Side-chain edits to a minibinder against a CUB domain-containing protein

The starting design is a 66-residue minibinder that sets two strands, two helices and the loop joining those helices against a CUB domain-containing protein from Adineta steineri. All structures and changes in binding described here are predictions, not measurements.

The target, possibly one domain of the full protein: MVKPPYKPSQLPLVSINGTIIGIYKTTVGTNSTTATPGNYIGQYIPTESPYNACDNNTGTKYLSFGTCGETTIDSICGLNTGLYLELQRGLSLIIGLQMCTGNDYPERDPFIVSLEGSNLSGTVLNLGTSWTLIYNGPSGLQTDPGRSTCGRFQSINNTIQYKSYRFLVSAKRSISNSVQYSEIQLHGY

The starting binder: MAKDLQELGLYLLVDKDGNVSFKSTKNPTLEDFEAVLKKRQFNEEIQEMLRKAFEKYLKEKREKEQ

Co-folded model of the target and the binder:
């Protein structure tokens, strides 16, 4: 493993094409299913879109229903949702992540998360085979840090540069209608 | 063979103190659970947490059957 000569930093999560793809009904290694704005199955609140998790602003959040609608409250709601993007900055070596909570409902906080990398481009990024797993562990929100607040930094044992990343939430804090977070912050070079 | 815990009918519950437990809509065995756990590639911290939760689930299930 090669160690860089300087400290890792939070990397801007700006998409090369201006679009961050929300996804649902997606697990590590499987094909992505694209989420759409709305309040029903496979949707995220329109004003609480995937961009809000990547804008370096804990005052905005991304809220996903997963396989539930807005009025359903269950342990599975919002699970297996997330996002992917191809980074405008190009190849990046991610060695850590940190998540920040939304403004309300701690029940919706991510609890177990994954990160996958890819050096492929375009529509093939919807294929599960395009992605390599680099993290599958705690979100860093195991203890509720408060609202609109960043949790504990999670180290990622990764030595490969990728230009695209896929982030998924596979467990949440408690029974609720959704999963939400104000930030997924990636650290590296 | 099952690909994830939900196919075994297992749902993870987390309380306010961070303690985890399972509820189930099926009756998965320890062998079923371990096979899924090995496929999911969770890190060691998560694997241990889930194993403890499943052991508790099995203990509680046995106690209800008595």
């Amino acid at each position: 493993m090669v160690k860089p000569p300087y400290k890792p930093s939070q990397l801007p999560l700006v998409s090369i094409n201006g679009t961050i793809i929300g996804i649902y009904k997606t697990t590590v290694g499987t094909n992505s299913t694209t989420a759409t704005p709305g309040n029903y199955i496979g949707q995220y609140i329109p004003t609480e879109s995937p961009y809000n998790a990547c804008d370096n602003n804990t005052g905005t959040k991304y809220l996903s229903f997963g396989t539930c609608g807005e009025t359903t409250i269950d342990s599975i709601c919002g699970l297996n949702t997330g996002l992917y993007l191809e980074l405008q900055r190009g190849l990046s070596l991610i060695i850590g992540l940190q998540m920040c909570t939304g403004n309300d409902y701690p029940e919706r906080d991510p609890f177990i998360v994954s990160l996958e990398g890819s050096n492929l481009s375009g529509t093939v990024l919807n294929l599960g085979t395009s992605w390599t797993l680099i993290y599958n562990g705690p979100s860093g929100l195991q203890t509720d840090p408060g609202r609109s607040t960043c949790g504990r930094f999670q180290s990622i044992n990764n030595t490969i540069q990728y230009k695209s990343y896929r982030f998924l939430v596979s467990a949440k804090r408690s029974i609720s209608n959704s999963v939400q977070y104000s930030e997924i912050q990636l650290h590296g070079y | 063979m099952a690909k994830d815990l939900q196919e075994l009918g297992l749902y993870l519950l987390v309380d306010k103190d961070g303690n985890v437990s399972f509820k189930s809509t099926k009756n998965p065995t320890l062998e079923d659970f371990e096979a899924v756990l090995k496929k999911r590639q969770f890190n060691e911290e998560i694997q241990e947490m889930l194993r403890k939760a499943f052991e508790k689930y099995l203990k509680e299930k046995r106690e209800k059957e008595q």

From the binder's strands, Val14 and Val20 lie against target Phe111, Val14 also meets target Arg173, and Tyr11 rests on target Ile76. The binder's stretch from Arg40 to Asn43 runs past target Leu133 and Ile112 and makes backbone hydrogen bonds with target Asn136. In its second helix, Glu45, Ile46 and Met49 cover a largely nonpolar patch formed by target Phe111, Ile112, Gly137 and Pro138.

The first mutant carries F42P, in the loop between the helices, where binder Phe42 lies against target Ile112 and Asn136. In terms of predicted binding, F42P makes the binder far inferior to the starting design, which remains the running best. No reliable pose emerges. Proline removes the aromatic ring and constrains the backbone, and either change could unseat this loop.

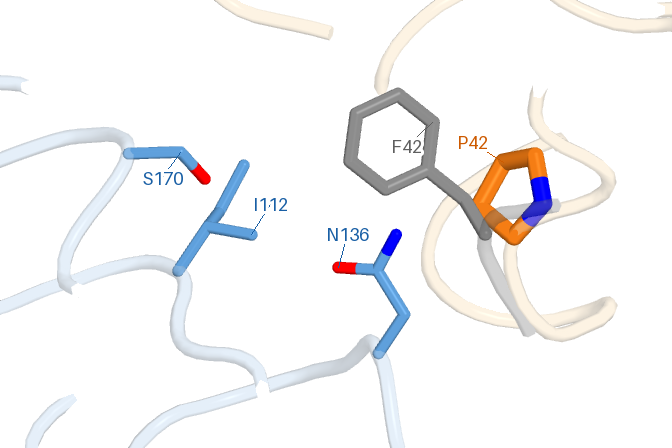
F42P laid onto the earlier design's pose near target Ile112, Asn136 and Ser170, with the old side chain gray, the new one orange and target residues blue. Only one of the repeated predictions is pictured each time, with dashes for its possible hydrogen bonds; only those that persist from model to model count as bonds in the text.

The next mutant pairs Q6H with I46A. Binder Gln6 grazes target Ile76 from a loop, while binder Ile46 covers target Ile112, Gly137 and Pro138. With these edits, predicted affinity rises, and both are carried forward. His6 settles onto target Ile76, and Ala46 keeps target Gly137. Binder Tyr11 leaves target Ile76, but binder Leu12 and Leu50 reach target Phe111 and Ile112, respectively, and Val14 pairs its backbone with that of target Arg173. A smaller residue may let the binder sit closer, though the two edits cannot be judged separately.

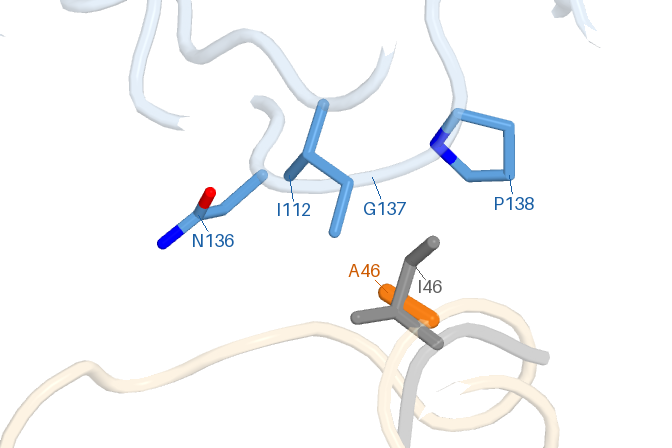
I46A beside target Ile112, Asn136, Gly137 and Pro138.

K16E and Q41Y alter two binder loops. Lys16 brushes target Asp144, and Gln41 rests on target Leu133 with a backbone hydrogen bond to target Asn136. Here is what the pair does: it lowers computed affinity. Tyr41 keeps both contacts, while Glu16 has no lasting partner. An acid near target Asp144 could be repelled, but the tyrosine may also contribute.

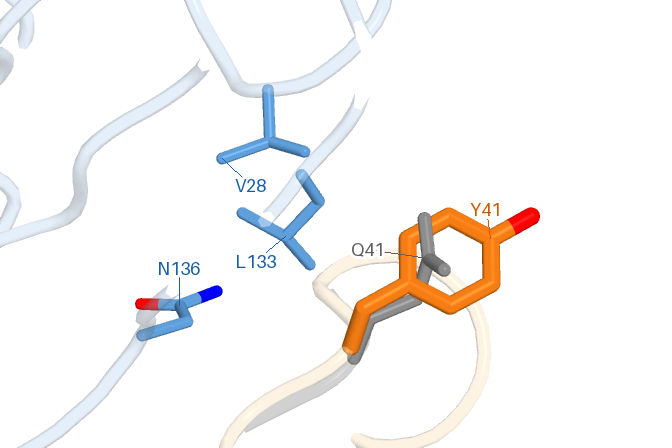
Q41Y beside target Val28, Leu133 and Asn136.

D4G strips the side chain from binder Asp4, a loop residue that just reaches target Asn80. The predicted affinity conferred by D4G trails that of the running best. Gly4 makes no stable contact, and binder Gln41 loses its backbone hydrogen bond to target Asn136. A more flexible loop may be loosening the fit some distance away.

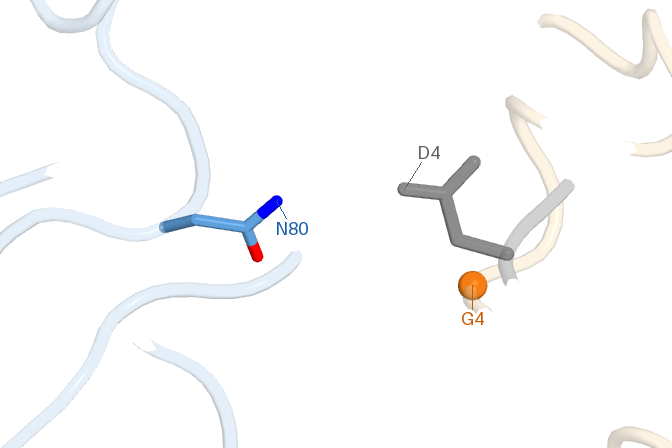
D4G beside target Asn80.

F42K and L50I change two binder residues that both touch target Ile112, Phe42 from the loop and Leu50 from the second helix. This mutant is predicted to bind far worse, and it cannot be placed on the target with confidence. Losing the ring at position 42 would be an explanation shared with F42P, although the helix edit clouds the comparison.

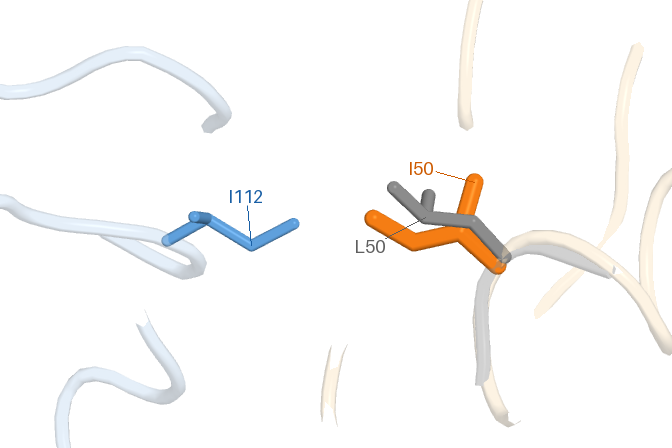
L50I laid onto the earlier design's pose, beside target Ile112.

Another mutant combines Y11N with L50I. In the running best, binder Tyr11 leans from the first strand onto target Ser75, and Leu50 onto target Ile112. Swapped in together, the edits impair modelled binding. Asn11 stays on target Ser75 and adds a hydrogen bond to it, and Ile50 still meets target Ile112, so the contacts do not explain the loss.

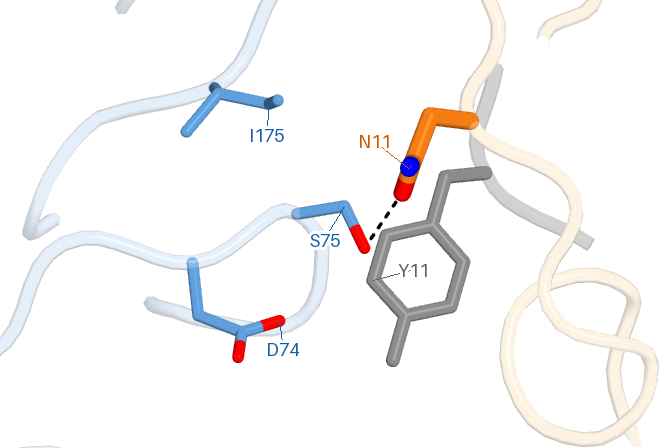
Y11N beside target Asp74, Ser75 and Ile175.

D4A and Y11W replace binder Asp4, at the edge of target Asn80, and binder Tyr11, on target Ser75. For expected binding, the pair leaves the binder far inferior to the running best. Trp11 retains target Ser75, Ala4 has no steady partner, and the backbone bond from binder Gln41 to target Asn136 disappears again. The echo of D4G suggests that Asp4 helps maintain that bond indirectly, but the tryptophan's share of the loss is unknown.

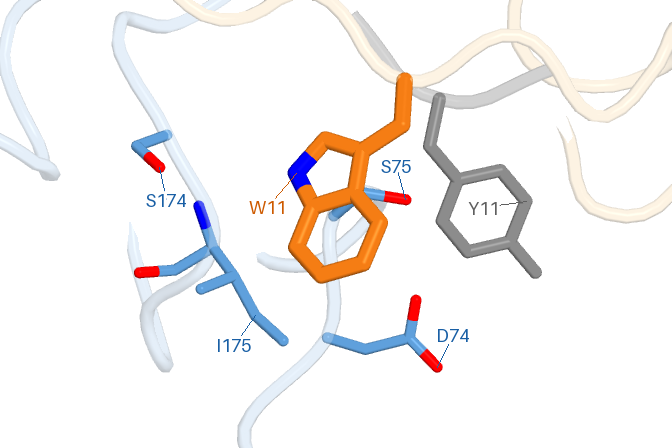
Y11W beside target Asp74, Ser75, Ser174 and Ile175.

K39Y falls in the binder's first helix, where Lys39 has no persistent contact with the target. With this edit, computed affinity rises, and the mutant becomes the running best. Tyr39 has no persistent contact either, and binder Met49 comes off target Ile112. Nothing in these contacts accounts for the gain, and an effect on the helix itself is only a guess.

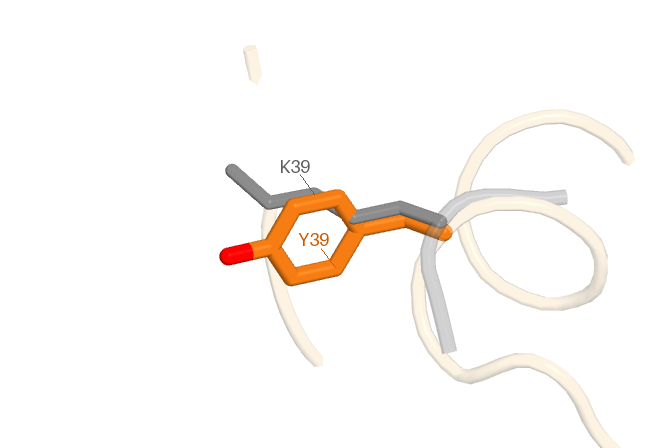
K39Y, with no target residue near enough to be drawn.

E45V changes binder Glu45, which lies on target Pro138 from the second helix. What this does to predicted affinity is leave it about unchanged, so Glu45 stays. Valine rests on the same proline, which suggests that the contact depends on side-chain carbon more than on charge.

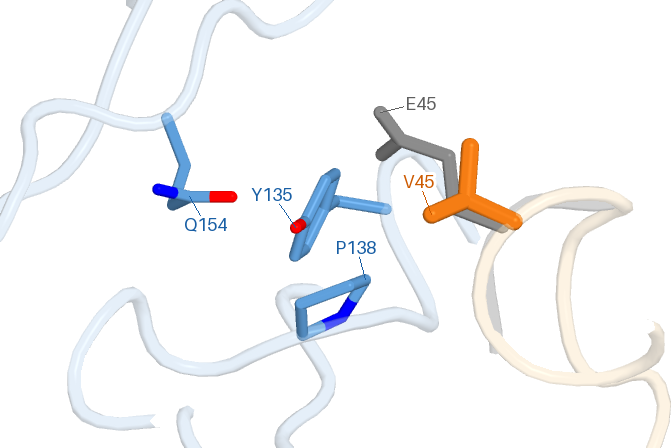
E45V beside target Tyr135, Pro138 and Gln154.

H6R puts arginine where binder His6 sits on target Ile76. The resulting affinity is predicted to trail that of the running best by a wide margin. Yet Arg6 keeps target Ile76, forms a salt bridge with target Asp74 and hydrogen-bonds to target Ser75. Binder Met49 regains target Ile112, while binder Arg40 loses a hydrogen bond to target Asn80. Perhaps the new polar bonds cannot repay that loss and the cost of desolvating and ordering a long, charged side chain.

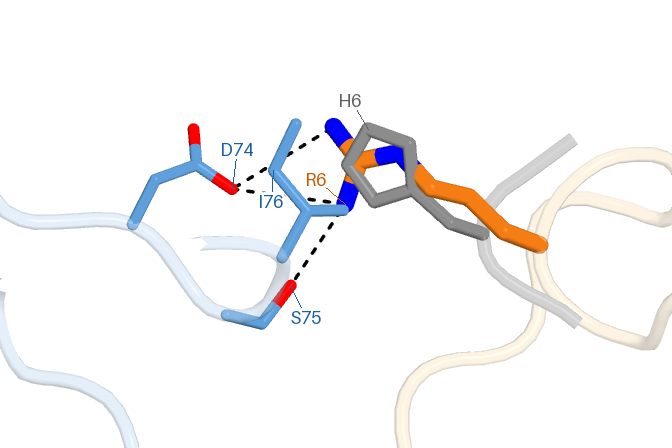
H6R beside target Asp74, Ser75 and Ile76.

H6K and Q41K place lysines at binder His6, on target Ile76, and binder Gln41, which engages target Leu133 and Asn136. The double mutant binds far worse in the prediction. Lys6 only skims target Ile76, and Lys41 keeps target Leu133 without the backbone bond to Asn136. Binder Arg40 leaves target Thr27, though Met49 picks up target Ile112. The result fits a dislike of long cations at position 6, but either edit could be responsible.

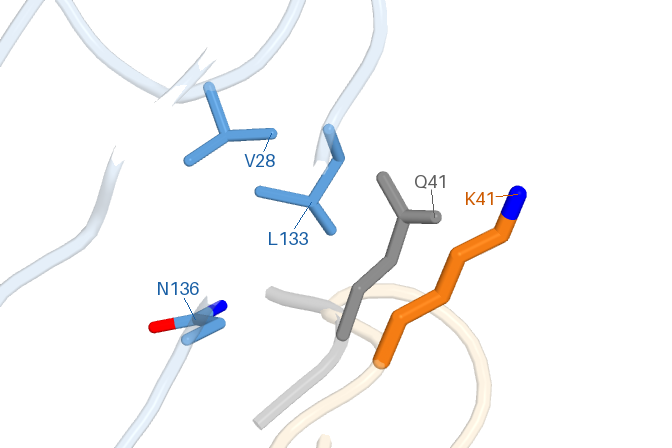
Q41K beside target Val28, Leu133 and Asn136.

D17Q neutralizes binder Asp17, a loop residue in glancing contact with target Thr143. Swapped into the running best, it makes no appreciable difference to computed binding and is not kept. Gln17 finds no regular partner, so the original contact probably counts for little.

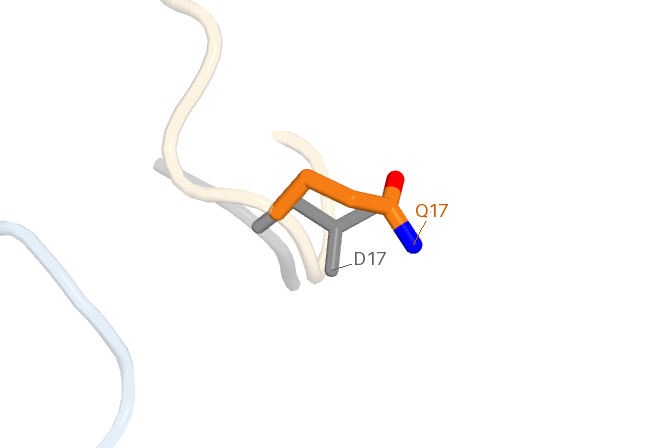
D17Q, with no target residue close enough to show.

G18N and Q41M come together. Binder Gly18, in the second strand, lightly touches target Gln142, and binder Gln41 holds target Leu133 and Asn136. In terms of modelled binding, the pair makes the binder inferior to the running best. Asn18 lies on target Thr143 and hydrogen-bonds to the backbone of target Asp144, Met41 preserves both contacts, and binder Met49 gains target Ile112. These contacts offer no clear cause, though giving up glycine might strain the backbone.

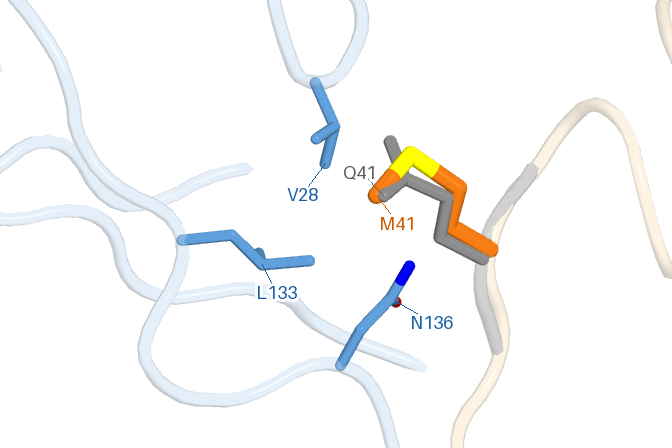
Q41M beside target Val28, Leu133 and Asn136.

L50V shortens binder Leu50, which presses on target Ile112 from the second helix. Through this edit, predicted affinity rises, and Val50 joins the running best. The valine only grazes target Phe111 and Ile112, and binder Arg40 leaves target Thr27. However, binder Val14 now reaches target Gln142, and binder Asp15 and Gly18 gain backbone hydrogen bonds to target Arg173 and Gln142, respectively. Less bulk on the helix plausibly lets the strands close onto the target's loops.

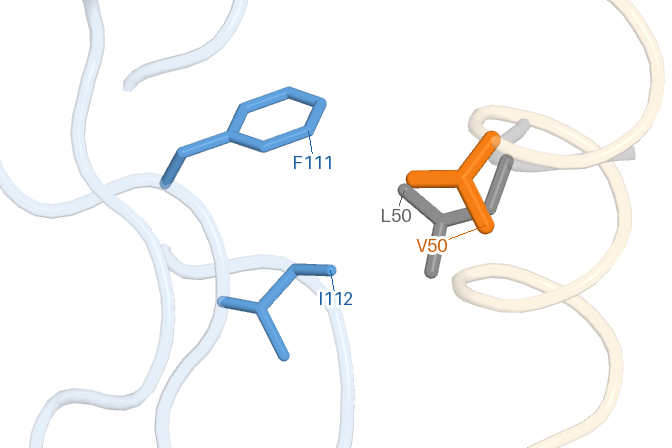
L50V beside target Phe111 and Ile112.

G18Y adds a ring at binder Gly18, which now has that backbone bond to target Gln142. Here is the effect: expected affinity drops sharply. Tyr18 lies on target Thr143 instead. Binder Val14 loses target Gln142, and binder Asp15 and Lys16 lose their backbone bonds to target Arg173 and Asp144. New contacts from binder Tyr11, Leu12 and Phe42 do not compensate. A side chain here probably disturbs the close approach of the strands, which would also fit the mutant containing G18N.

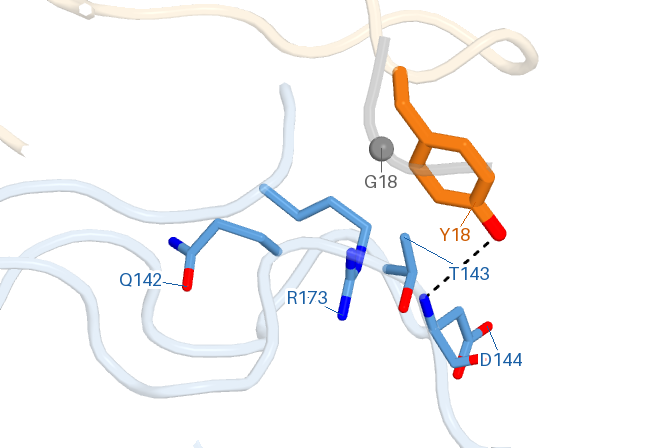
G18Y beside target Gln142, Thr143, Asp144 and Arg173.

H6V substitutes a short, branched side chain for binder His6 on target Ile76. The computed affinity conferred by H6V lags far behind that of the running best. Val6 merely brushes target Asn80, and the pose shifts. Binder Tyr11 moves onto target Ile76 and Leu79, while binder Val14 and Asp15 lose their backbone bonds to target Arg173. Taken with the arginine and lysine mutants, this suggests that histidine's compact, flat ring helps set the binder's position.

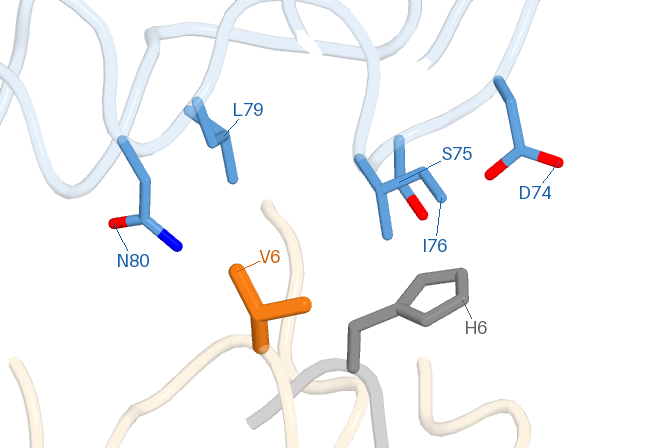
H6V beside target Asp74, Ser75, Ile76, Leu79 and Asn80.

The best design of the series carries Q6H, K39Y, I46A and L50V. It is predicted to bind far better than the start, and its interface is modelled with confidence.

Its sequence: MAKDLHELGLYLLVDKDGNVSFKSTKNPTLEDFEAVLKYRQFNEEAQEMVRKAFEKYLKEKREKEQ

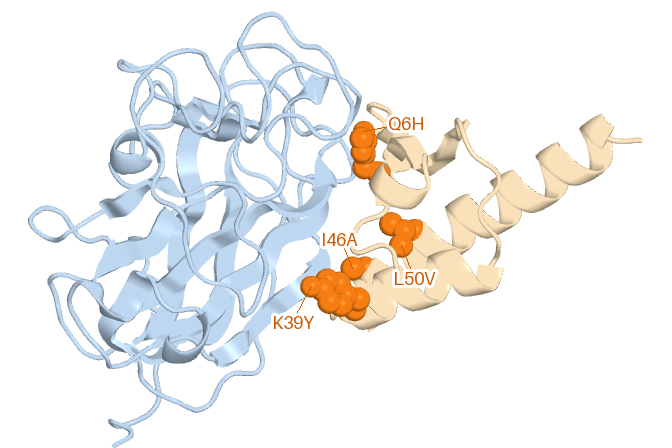
The whole final complex, with the target pale blue, the binder pale orange and the side chains that differ from the start as orange spheres.

The predictions favor a binder that covers target Phe111 and Ile112 with nonpolar side chains, here Leu12, Val14, Val20, Phe42, Ala46 and Met49. Around them run backbone hydrogen bonds, from binder Arg40, Gln41 and Asn43 to target Asn136, and from binder Val14, Asp15, Lys16 and Gly18 to the target loops bearing Gln142, Asp144 and Arg173. Modest size seems to suit this fit, with glycine at binder position 18, valine at 50 and alanine at 46, the last tested only alongside Q6H. The predictions also prefer binder His6 against target Ile76, along with binder Asp4 and, for unclear reasons, Tyr39.

Binder positions 17 and 45 tolerate the edits tried. Tyr11 and Gln41 are reasonable to retain, though they change only in double mutants. The things to avoid are replacing Phe42, adding bulk at 18, putting a long cation or valine at 6, and trading the backbone hydrogen bonds for extra side-chain contacts.